Engineer: The target is a flavodoxin-like domain-containing protein from Streptomycetaceae.

Target sequence: MTSKRVLVAYGTKHGATAGIASEIGRTLREDGLDAVVVPADDVDDVRGYDAVVLGGALYAGHWSGKAKRCAERNEHLLKHRPVYLFSSGPVDSSAERHDIAPVPAVAREMERLGAREHVTFGGSLTSRTPGFIARAMVRAGKGGDFRNPERIRTWAHHISAELAAPR

Starting minibinder sequence: SRRELARALAEKARILRAIIERYGDRIDSEEYDHLLDILEFLQLMASSAETDPKLFEAGAEQYKEALEEYREYRRRKAQQ

Co-folded model of the target and the binder:
């Protein structure tokens, strides 16, 4: 029995997205996959992986350059395997109620890579939470979805199930 | 006035965004993320200058911190 090997790469200036990536990696491993969690800047080559999860923090409506550059460097390989994208944002009052459309840069990457899905995490800080508090939490490395770790785990289980399915 | 301050900050944000969009692919990802961080707080200050003094003050503190982090990055690169 050969486990599929999954790269979980993340780009962030602050630590919030790293926590999300770690939870994804842990959940994939619980499901029997060989998941490796790596900062996007440390990804040289994706050839050794059967699938890739790539995430980036959002700043000023833009995906982290670390995530963006990882996607660009590896585009020729990524478009030939399953790719899943995520974004980590400090606040969006609609995140708990609706899927958030990817920002334009991420939408372009989804199209270029043939990515299967995109999800935004960290929208659990509601419209009632002042924006400066949410942003302070992200800068301190405490961003992410504090109230819905289940969303992260559920998405990772979904990825596992998709990768286990016959071609 | 607060309106004039808001307009000046919004103009600075517009210029920085244009620089990022024009030259972002030509700078390393760490510099790119520093500039985005600065832009985010500049926009927060611009949008809050007229209407929310507490949010403006918090944004200004974060803006100063983002600038210092960028200065430190630039100093590190200059040592190479």
């Amino acid at each position: 029995m050969t486990s599929k090997r999954v790269l979980v790469a993340y780009g962030t200036k602050h630590g919030a997205t790293a926590g999300i990536a770690s939870e994804i990696g842990r959940t994939l491993r619980e499901d029997g996959l060989d998941a490796v969690v790596v900062p996007a800047d440390d990804v040289d080559d994706v050839r050794g992986y059967d699938a890739v999860v790539l995430g980036g923090a959002l700043y000023a409506g833009h995906w982290s350059g670390k995530a963006k550059r990882c996607a660009e460097r590896n585009e020729h390989l990524l478009k030939h395997r399953p790719v899943y994208l995520f974004s980590s944002g400090p606040v969006d009052s609609s995140a708990e109620r609706h899927d958030i459309a990817p920002v334009p840069a991420v939408a372009r990457e989804m199209e270029r890579l043939g990515a299967r899905e995109h999800v935004t995490f960290g929208g659990s800080l509601t419209s009632r939470t002042p924006g400066f508090i949410a942003r302070a939490m992200v800068r301190a490395g405490k961003g992410g979805d504090f109230r819905n770790p289940e969303r992260i785990r559920t998405w990772a289980h979904h990825i596992s199930a998709e990768l286990a399915a016959p071609r | 006035s607060r309106r004039e301050l808001a307009r000046a900050l919004a103009e600075k944000a517009r210029i920085l965004r244009a620089i990022i969009e024009r030259y972002g692919d030509r700078i390393d990802s760490e510099e790119y993320d520093h500039l985005l961080d600065i832009l985010e707080f500049l926009q927060l200050m611009a949008s809050s200058a007229e209407t929310d003094p507490k949010l403006f003050e918090a944004g200004a503190e974060q803006y100063k911190e983002a600038l210092e982090e960028y200065r430190e990055y630039r100093r590190r690169k200059a040592q190479q």

Analyst: All the structures here are models of target and binder together, and the binding outcomes are predicted from them, not measured.

Engineer: The first design makes L55F and A66V in the binder's third helix, where neither residue has a steady target contact. Does the binder become less sticky?

Analyst: No, it is predicted to become stickier. The pose shifts, with F55 settling against target A136 and M137, and V66 against target F132, while binder E69 trades its salt bridge with target K13 for contact with F132. The larger side chains probably cover more hydrophobic surface, though their shares can't be separated. This becomes the parent sequence.

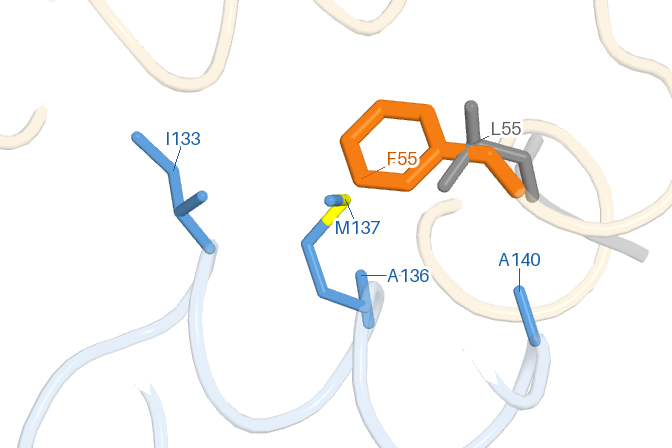
L55F near target I133, A136, M137 and A140, with the old binder laid onto the new pose; old side chains are gray, new ones orange and target residues blue. Only one of the repeated predictions is pictured each time, with dashes for its possible hydrogen bonds; the text goes by what most predictions agree on, which may be fewer bonds.

Engineer: In the binder's second helix, S29 lies against target G65 and K66, and Y32 against G65. If the parent sequence acquires S29Y and Y32Q, which way would binding move?

Analyst: Sharply downward, most likely. No reliable bound arrangement emerges. Tyrosine may crowd position 29, or glutamine may be a poor substitute for the ring at 32, but this pair can't tell us which.

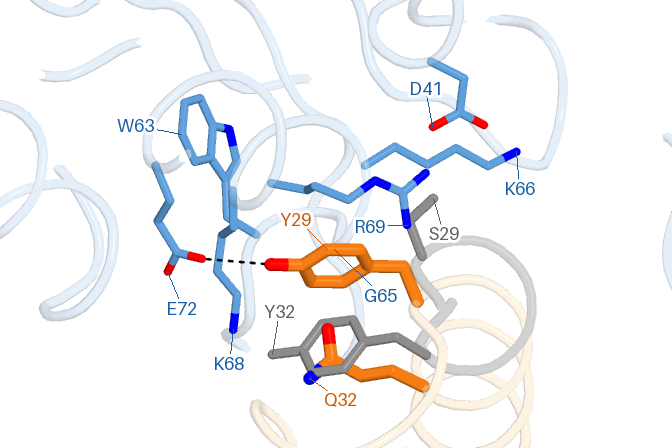
S29Y and Y32Q with target G65, K66 and nearby residues.

Engineer: What consequence does S29D alone have, replacing that serine beside target G65 and K66?

Analyst: Predicted binding becomes weaker. D29 keeps those contacts and forms a salt bridge with target R69, but binder D33 loses its bridge to target K66. The new charge may disturb an already favorable polar arrangement.

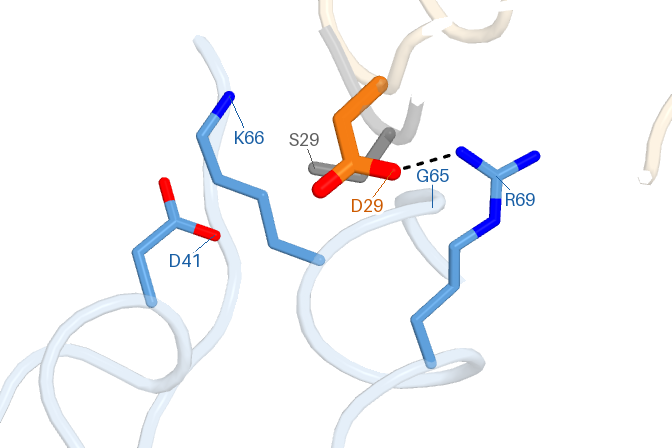
S29D with target D41, G65, K66 and R69.

Engineer: Binder D33 touches target Y59, hydrogen-bonds to S64 and the G65 backbone, and pairs with K66. Binder L44 rests on target I133. Compared with the parent sequence, does a design with D33Y and L44F bind better?

Analyst: No, predicted binding declines steeply, and the binder's placement becomes uncertain. Tyrosine cannot reproduce aspartate's compact, charged interactions, which is a plausible cause, although L44F could contribute.

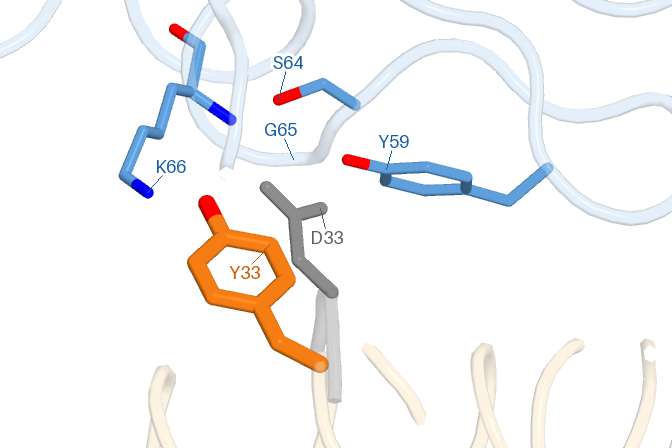
D33Y near target Y59, S64, G65 and K66, with the variant laid onto the earlier design's pose.

Engineer: Binder E40, in the second helix, sits against target Y59, A60 and I133. What is the effect of E40M?

Analyst: Negative, in the prediction. Methionine keeps Y59 and reaches target M137 but leaves A60 and I133, and binder V66 comes off target F132. Glutamate may fit this spot better despite its hydrophobic neighbors.

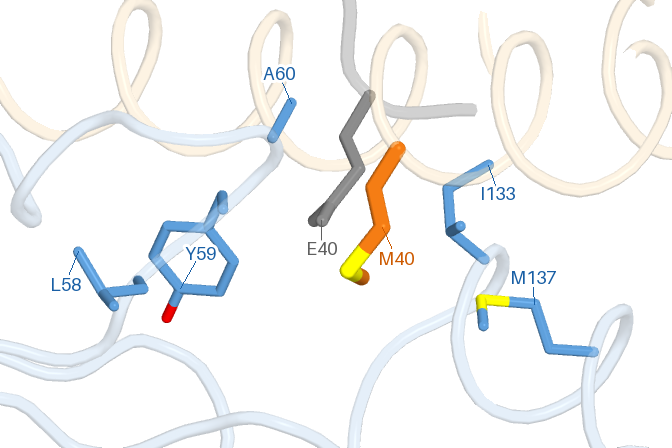
E40M with target L58, Y59, A60, I133 and M137.

Engineer: Binder D28, in a loop, grazes target R69, while E40 lies on target Y59, A60 and I133, and binder E69 on target F132. Briefly: D28T, E40L and E69T together, and binding?

Analyst: They are expected to impair it. The threonines keep much the same contacts, while L40 holds A60 and I133 but loses Y59. That echoes E40M, though the mutations also remove negative charge facing a site rich in lysine and arginine, so the cause stays open.

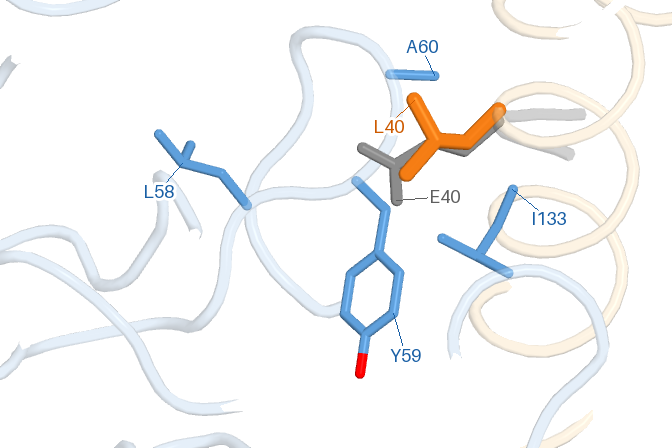
E40L with target L58, Y59, A60 and I133.

Engineer: Binder S29 meets target G65 and K66, and binder L39, further along the same helix, meets target A60. With S29G and L39A, is the binder less sticky?

Analyst: Yes, far less sticky by prediction, with no convincing complex. Glycine can loosen a helix, and alanine offers little to cover A60. Either could be responsible.

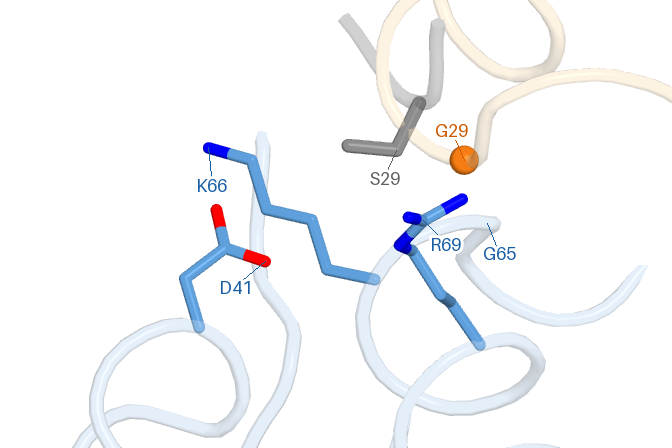
S29G with target D41, G65, K66 and R69.

Engineer: R17, in the binder's first helix, only brushes target A60 and H62. Supposing the parent sequence takes R17V, where would binding go?

Analyst: Downward, most likely. Valine makes no steady target contact, and binder D33 slips off target Y59. Such faint original contacts explain little; valine's lower preference for helices may matter.

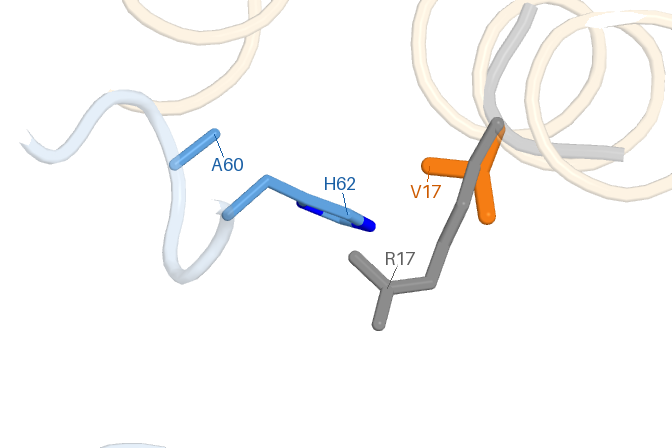
R17V with target A60 and H62.

Engineer: What does L39Q do to binding, changing only the leucine that covers target A60?

Analyst: Binding becomes much weaker in the model, which finds no dependable pose. Glutamine is similar in size but polar, so this position probably needs a hydrophobic side chain against the alanine's methyl group.

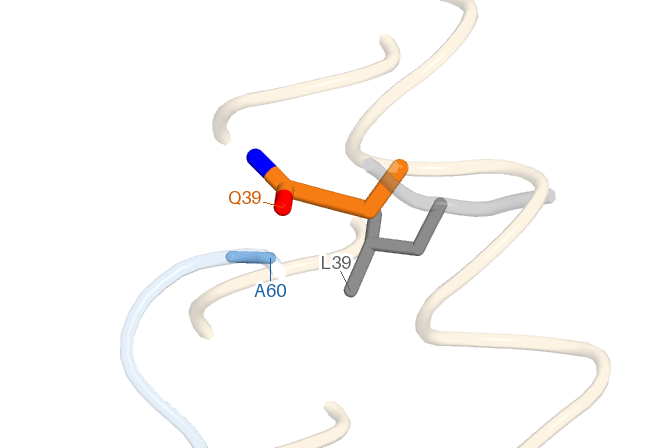
L39Q with target A60.

Engineer: Binder D33 engages target Y59, S64, G65 and K66, and binder A58, in the third helix, sits against target A136 and R139. Does the D33R and A58L version improve on the parent sequence?

Analyst: No, computed binding falls a long way, and the docking is unresolved. Arginine would put positive charge beside K66, and leucine may overfill the space at 58. The two effects aren't separable here.

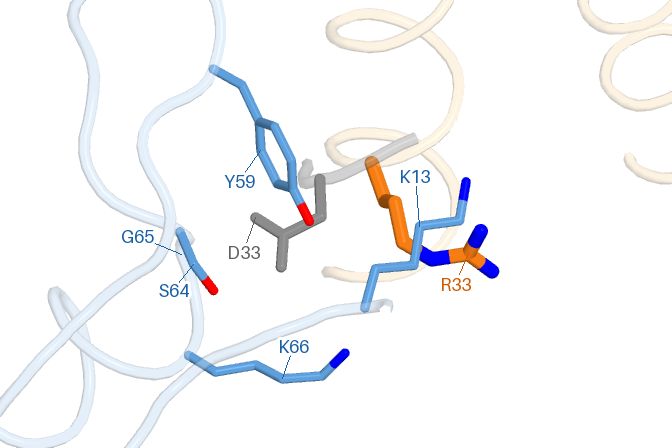
D33R near target K13, Y59, S64, G65 and K66, with the variant laid onto the earlier design's pose.

Engineer: Now take Y32Q by itself, replacing the binder ring that lies over target G65. Its effect?

Analyst: Negative, and strongly so in the prediction, with no trustworthy placement. This mutation is enough to account for the earlier decline alongside S29Y. Glycine leaves the target backbone exposed, and a flat ring probably covers it better than a flexible amide.

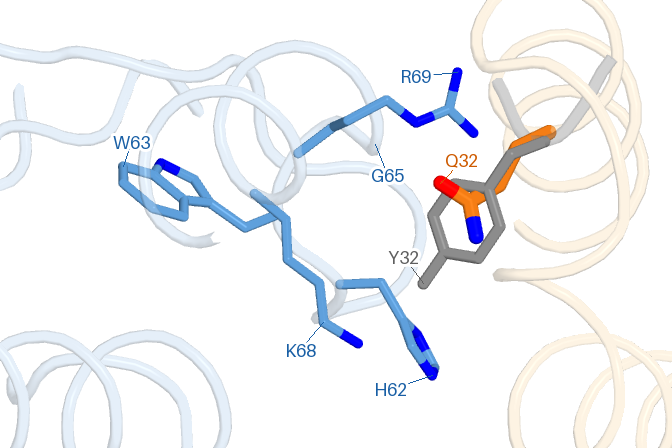
Y32Q with target H62, W63, G65, K68 and R69.

Engineer: Binder R17 is just within reach of target A60 and H62, S29 rests on target G65 and K66, and E30 skims K66. In short, what do R17K, S29T and E30P do to binding?

Analyst: They impair it, according to the model. K17 leans on H62, T29 adds a hydrogen bond to target R69, and P30 has no stable contact. Binder V66 also loses target F132. Proline might distort the start of the second helix, but no single mutation can be blamed.

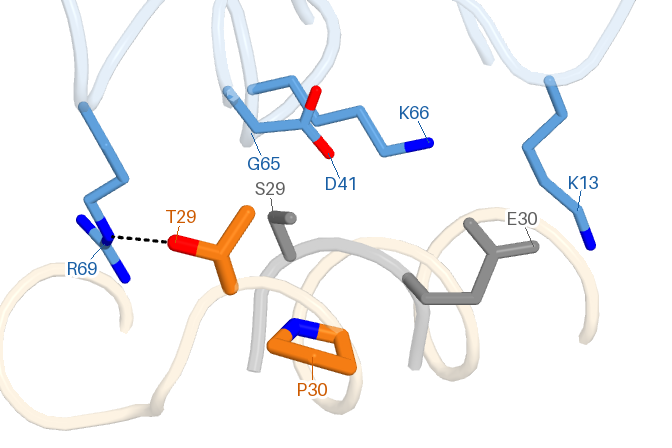
S29T and E30P with target K13, D41, G65, K66 and R69.

Engineer: Binder Y32 covers target G65, and binder D37 lightly touches target K13, Y59, F132 and I133. Does combining Y32Q with D37L reduce stickiness?

Analyst: Yes, predicted stickiness drops greatly, and no clear binding mode appears. Y32Q does that alone, so we learn only that D37L doesn't rescue it.

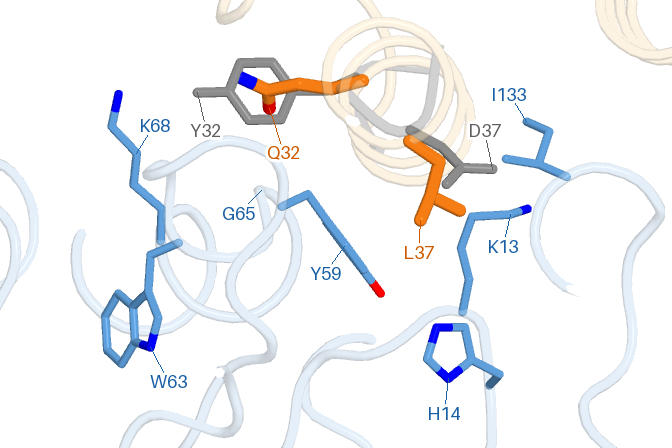
D37L and Y32Q with target K13, Y59, G65, I133 and nearby residues.

Engineer: Binder H34 hydrogen-bonds to target K13, binder Q62 hydrogen-bonds to and lies along target R135, and binder E69 touches target F132. If the parent sequence gains H34D, Q62V and E69Y, which way would binding move?

Analyst: Upward, most likely. D34 forms a salt bridge with K13, as does binder E30. V62 nestles among target F132, R135 and A136, and Y69 lies against F132. Charge pairing at the lysine and nonpolar cover around the phenylalanine both plausibly help, but the credit belongs to the set. All three carry forward into the new parent sequence.

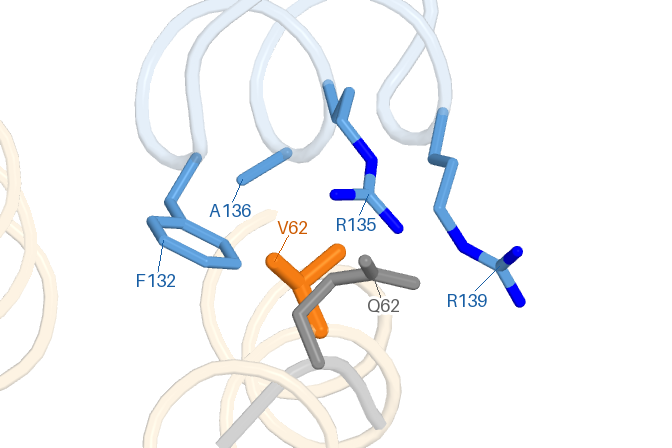
Q62V with target F132, R135, A136 and R139.

Engineer: In this parent sequence, binder D33 still hydrogen-bonds to target S64 and the G65 backbone and pairs with K66. What follows from D33I alone?

Analyst: Modeled binding becomes far weaker. Isoleucine has no steady contact and the pose shifts. Binder G24 and I27 lose their backbone hydrogen bonds to target R69, and binder D25 loses its salt bridge to target K68. The aspartate appears to anchor this whole end of the interface, consistent with the designs containing D33Y and D33R.

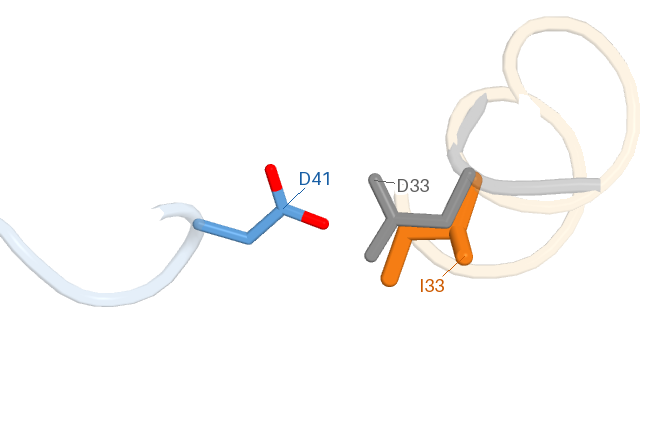
D33I and target D41, with the old binder laid onto the new pose.

Engineer: Binder V62 sits among target F132, R135 and A136. Against the parent sequence, does V62W improve binding?

Analyst: No, binding is predicted to decline. Tryptophan reaches target R139 but gives up F132, and binder D37 loses its contact with target G131 and its hydrogen bonds to the backbone of F132 and I133. The large ring may push this part of the target away from D37.

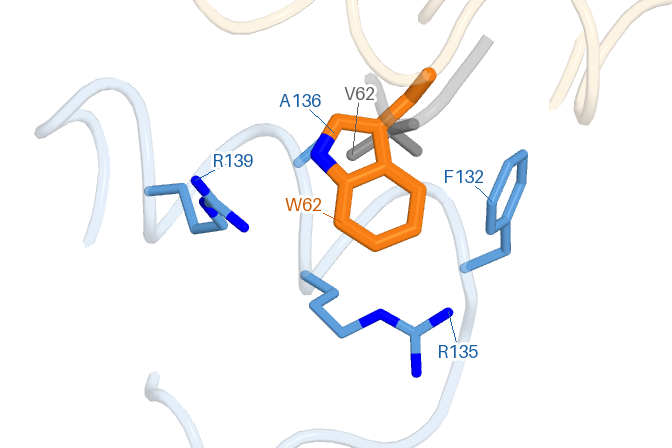
V62W with target F132, R135, A136 and R139.

Engineer: Binder F41, in the second helix, contacts target F132, I133 and A136. A verdict on the effect of F41L?

Analyst: Positive, as predicted. Leucine touches only I133, but binder F55 now reaches I133 too, and binder K54 meets target A140. The smaller side chain may let the third helix settle closer. This mutation is kept.

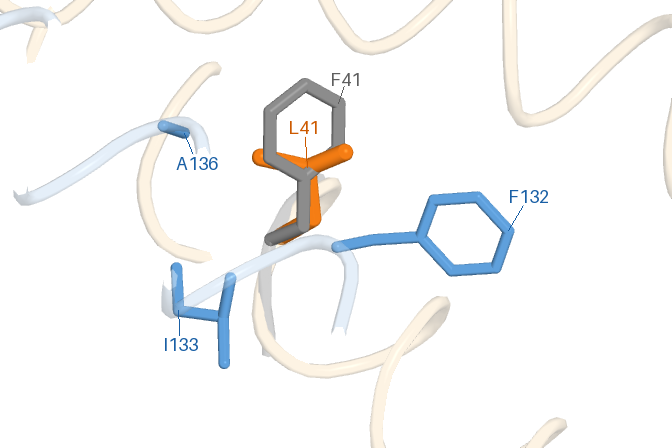
F41L with target F132, I133 and A136.

Engineer: Which design is best overall?

Analyst: That one, combining H34D, F41L, L55F, Q62V, A66V and E69Y. It has a confidently modeled interface and is predicted to bind far better than the starting design.

Final sequence: SRRELARALAEKARILRAIIERYGDRIDSEEYDDLLDILELLQLMASSAETDPKFFEAGAEVYKEVLEYYREYRRRKAQQ

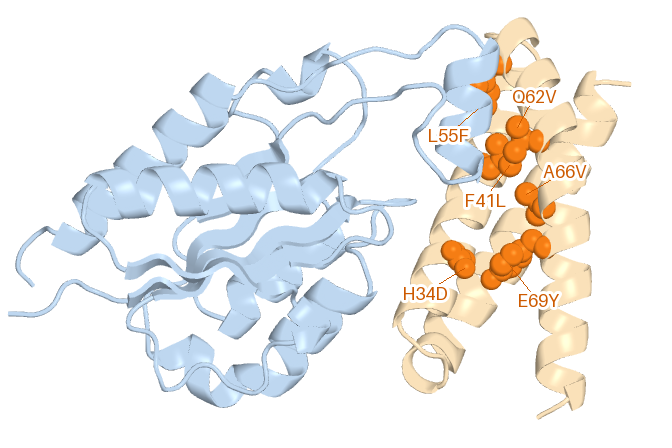
The whole final complex, with the target pale blue, the binder pale orange and side chains that differ from the start as orange spheres.

Engineer: What does this target want from a binder?

Analyst: The predictions favor a polar anchor beside a closely fitted hydrophobic patch. The anchor is binder D33, engaging target S64, G65 and K66. It is supported by the aromatic ring of binder Y32 over target G65 and the hydrophobic binder L39 on target A60. Single substitutions at each of these binder positions cause large predicted losses.

Around the anchor, the best design places acidic side chains opposite the target's lysines, with binder D25 at K68, E30 at K66 and D34 at K13. Binder D37 and E40 accept hydrogen bonds from the target backbone. Across the target's F132 to A140 stretch, it uses aromatic residues at binder positions 55 and 69 and modest aliphatic ones at 41, 62 and 66. Of these, only 41 and 62 are examined singly, and in both comparisons the smaller residue is preferred to the aromatic one.

The predictions argue against removing the aspartate at binder position 33, putting glutamine at 32 or 39, replacing E40 with a hydrophobic residue, or shortening R17 to valine. They also favor serine over aspartate at 29, since a new salt bridge or extra bulk can come at the expense of contacts elsewhere.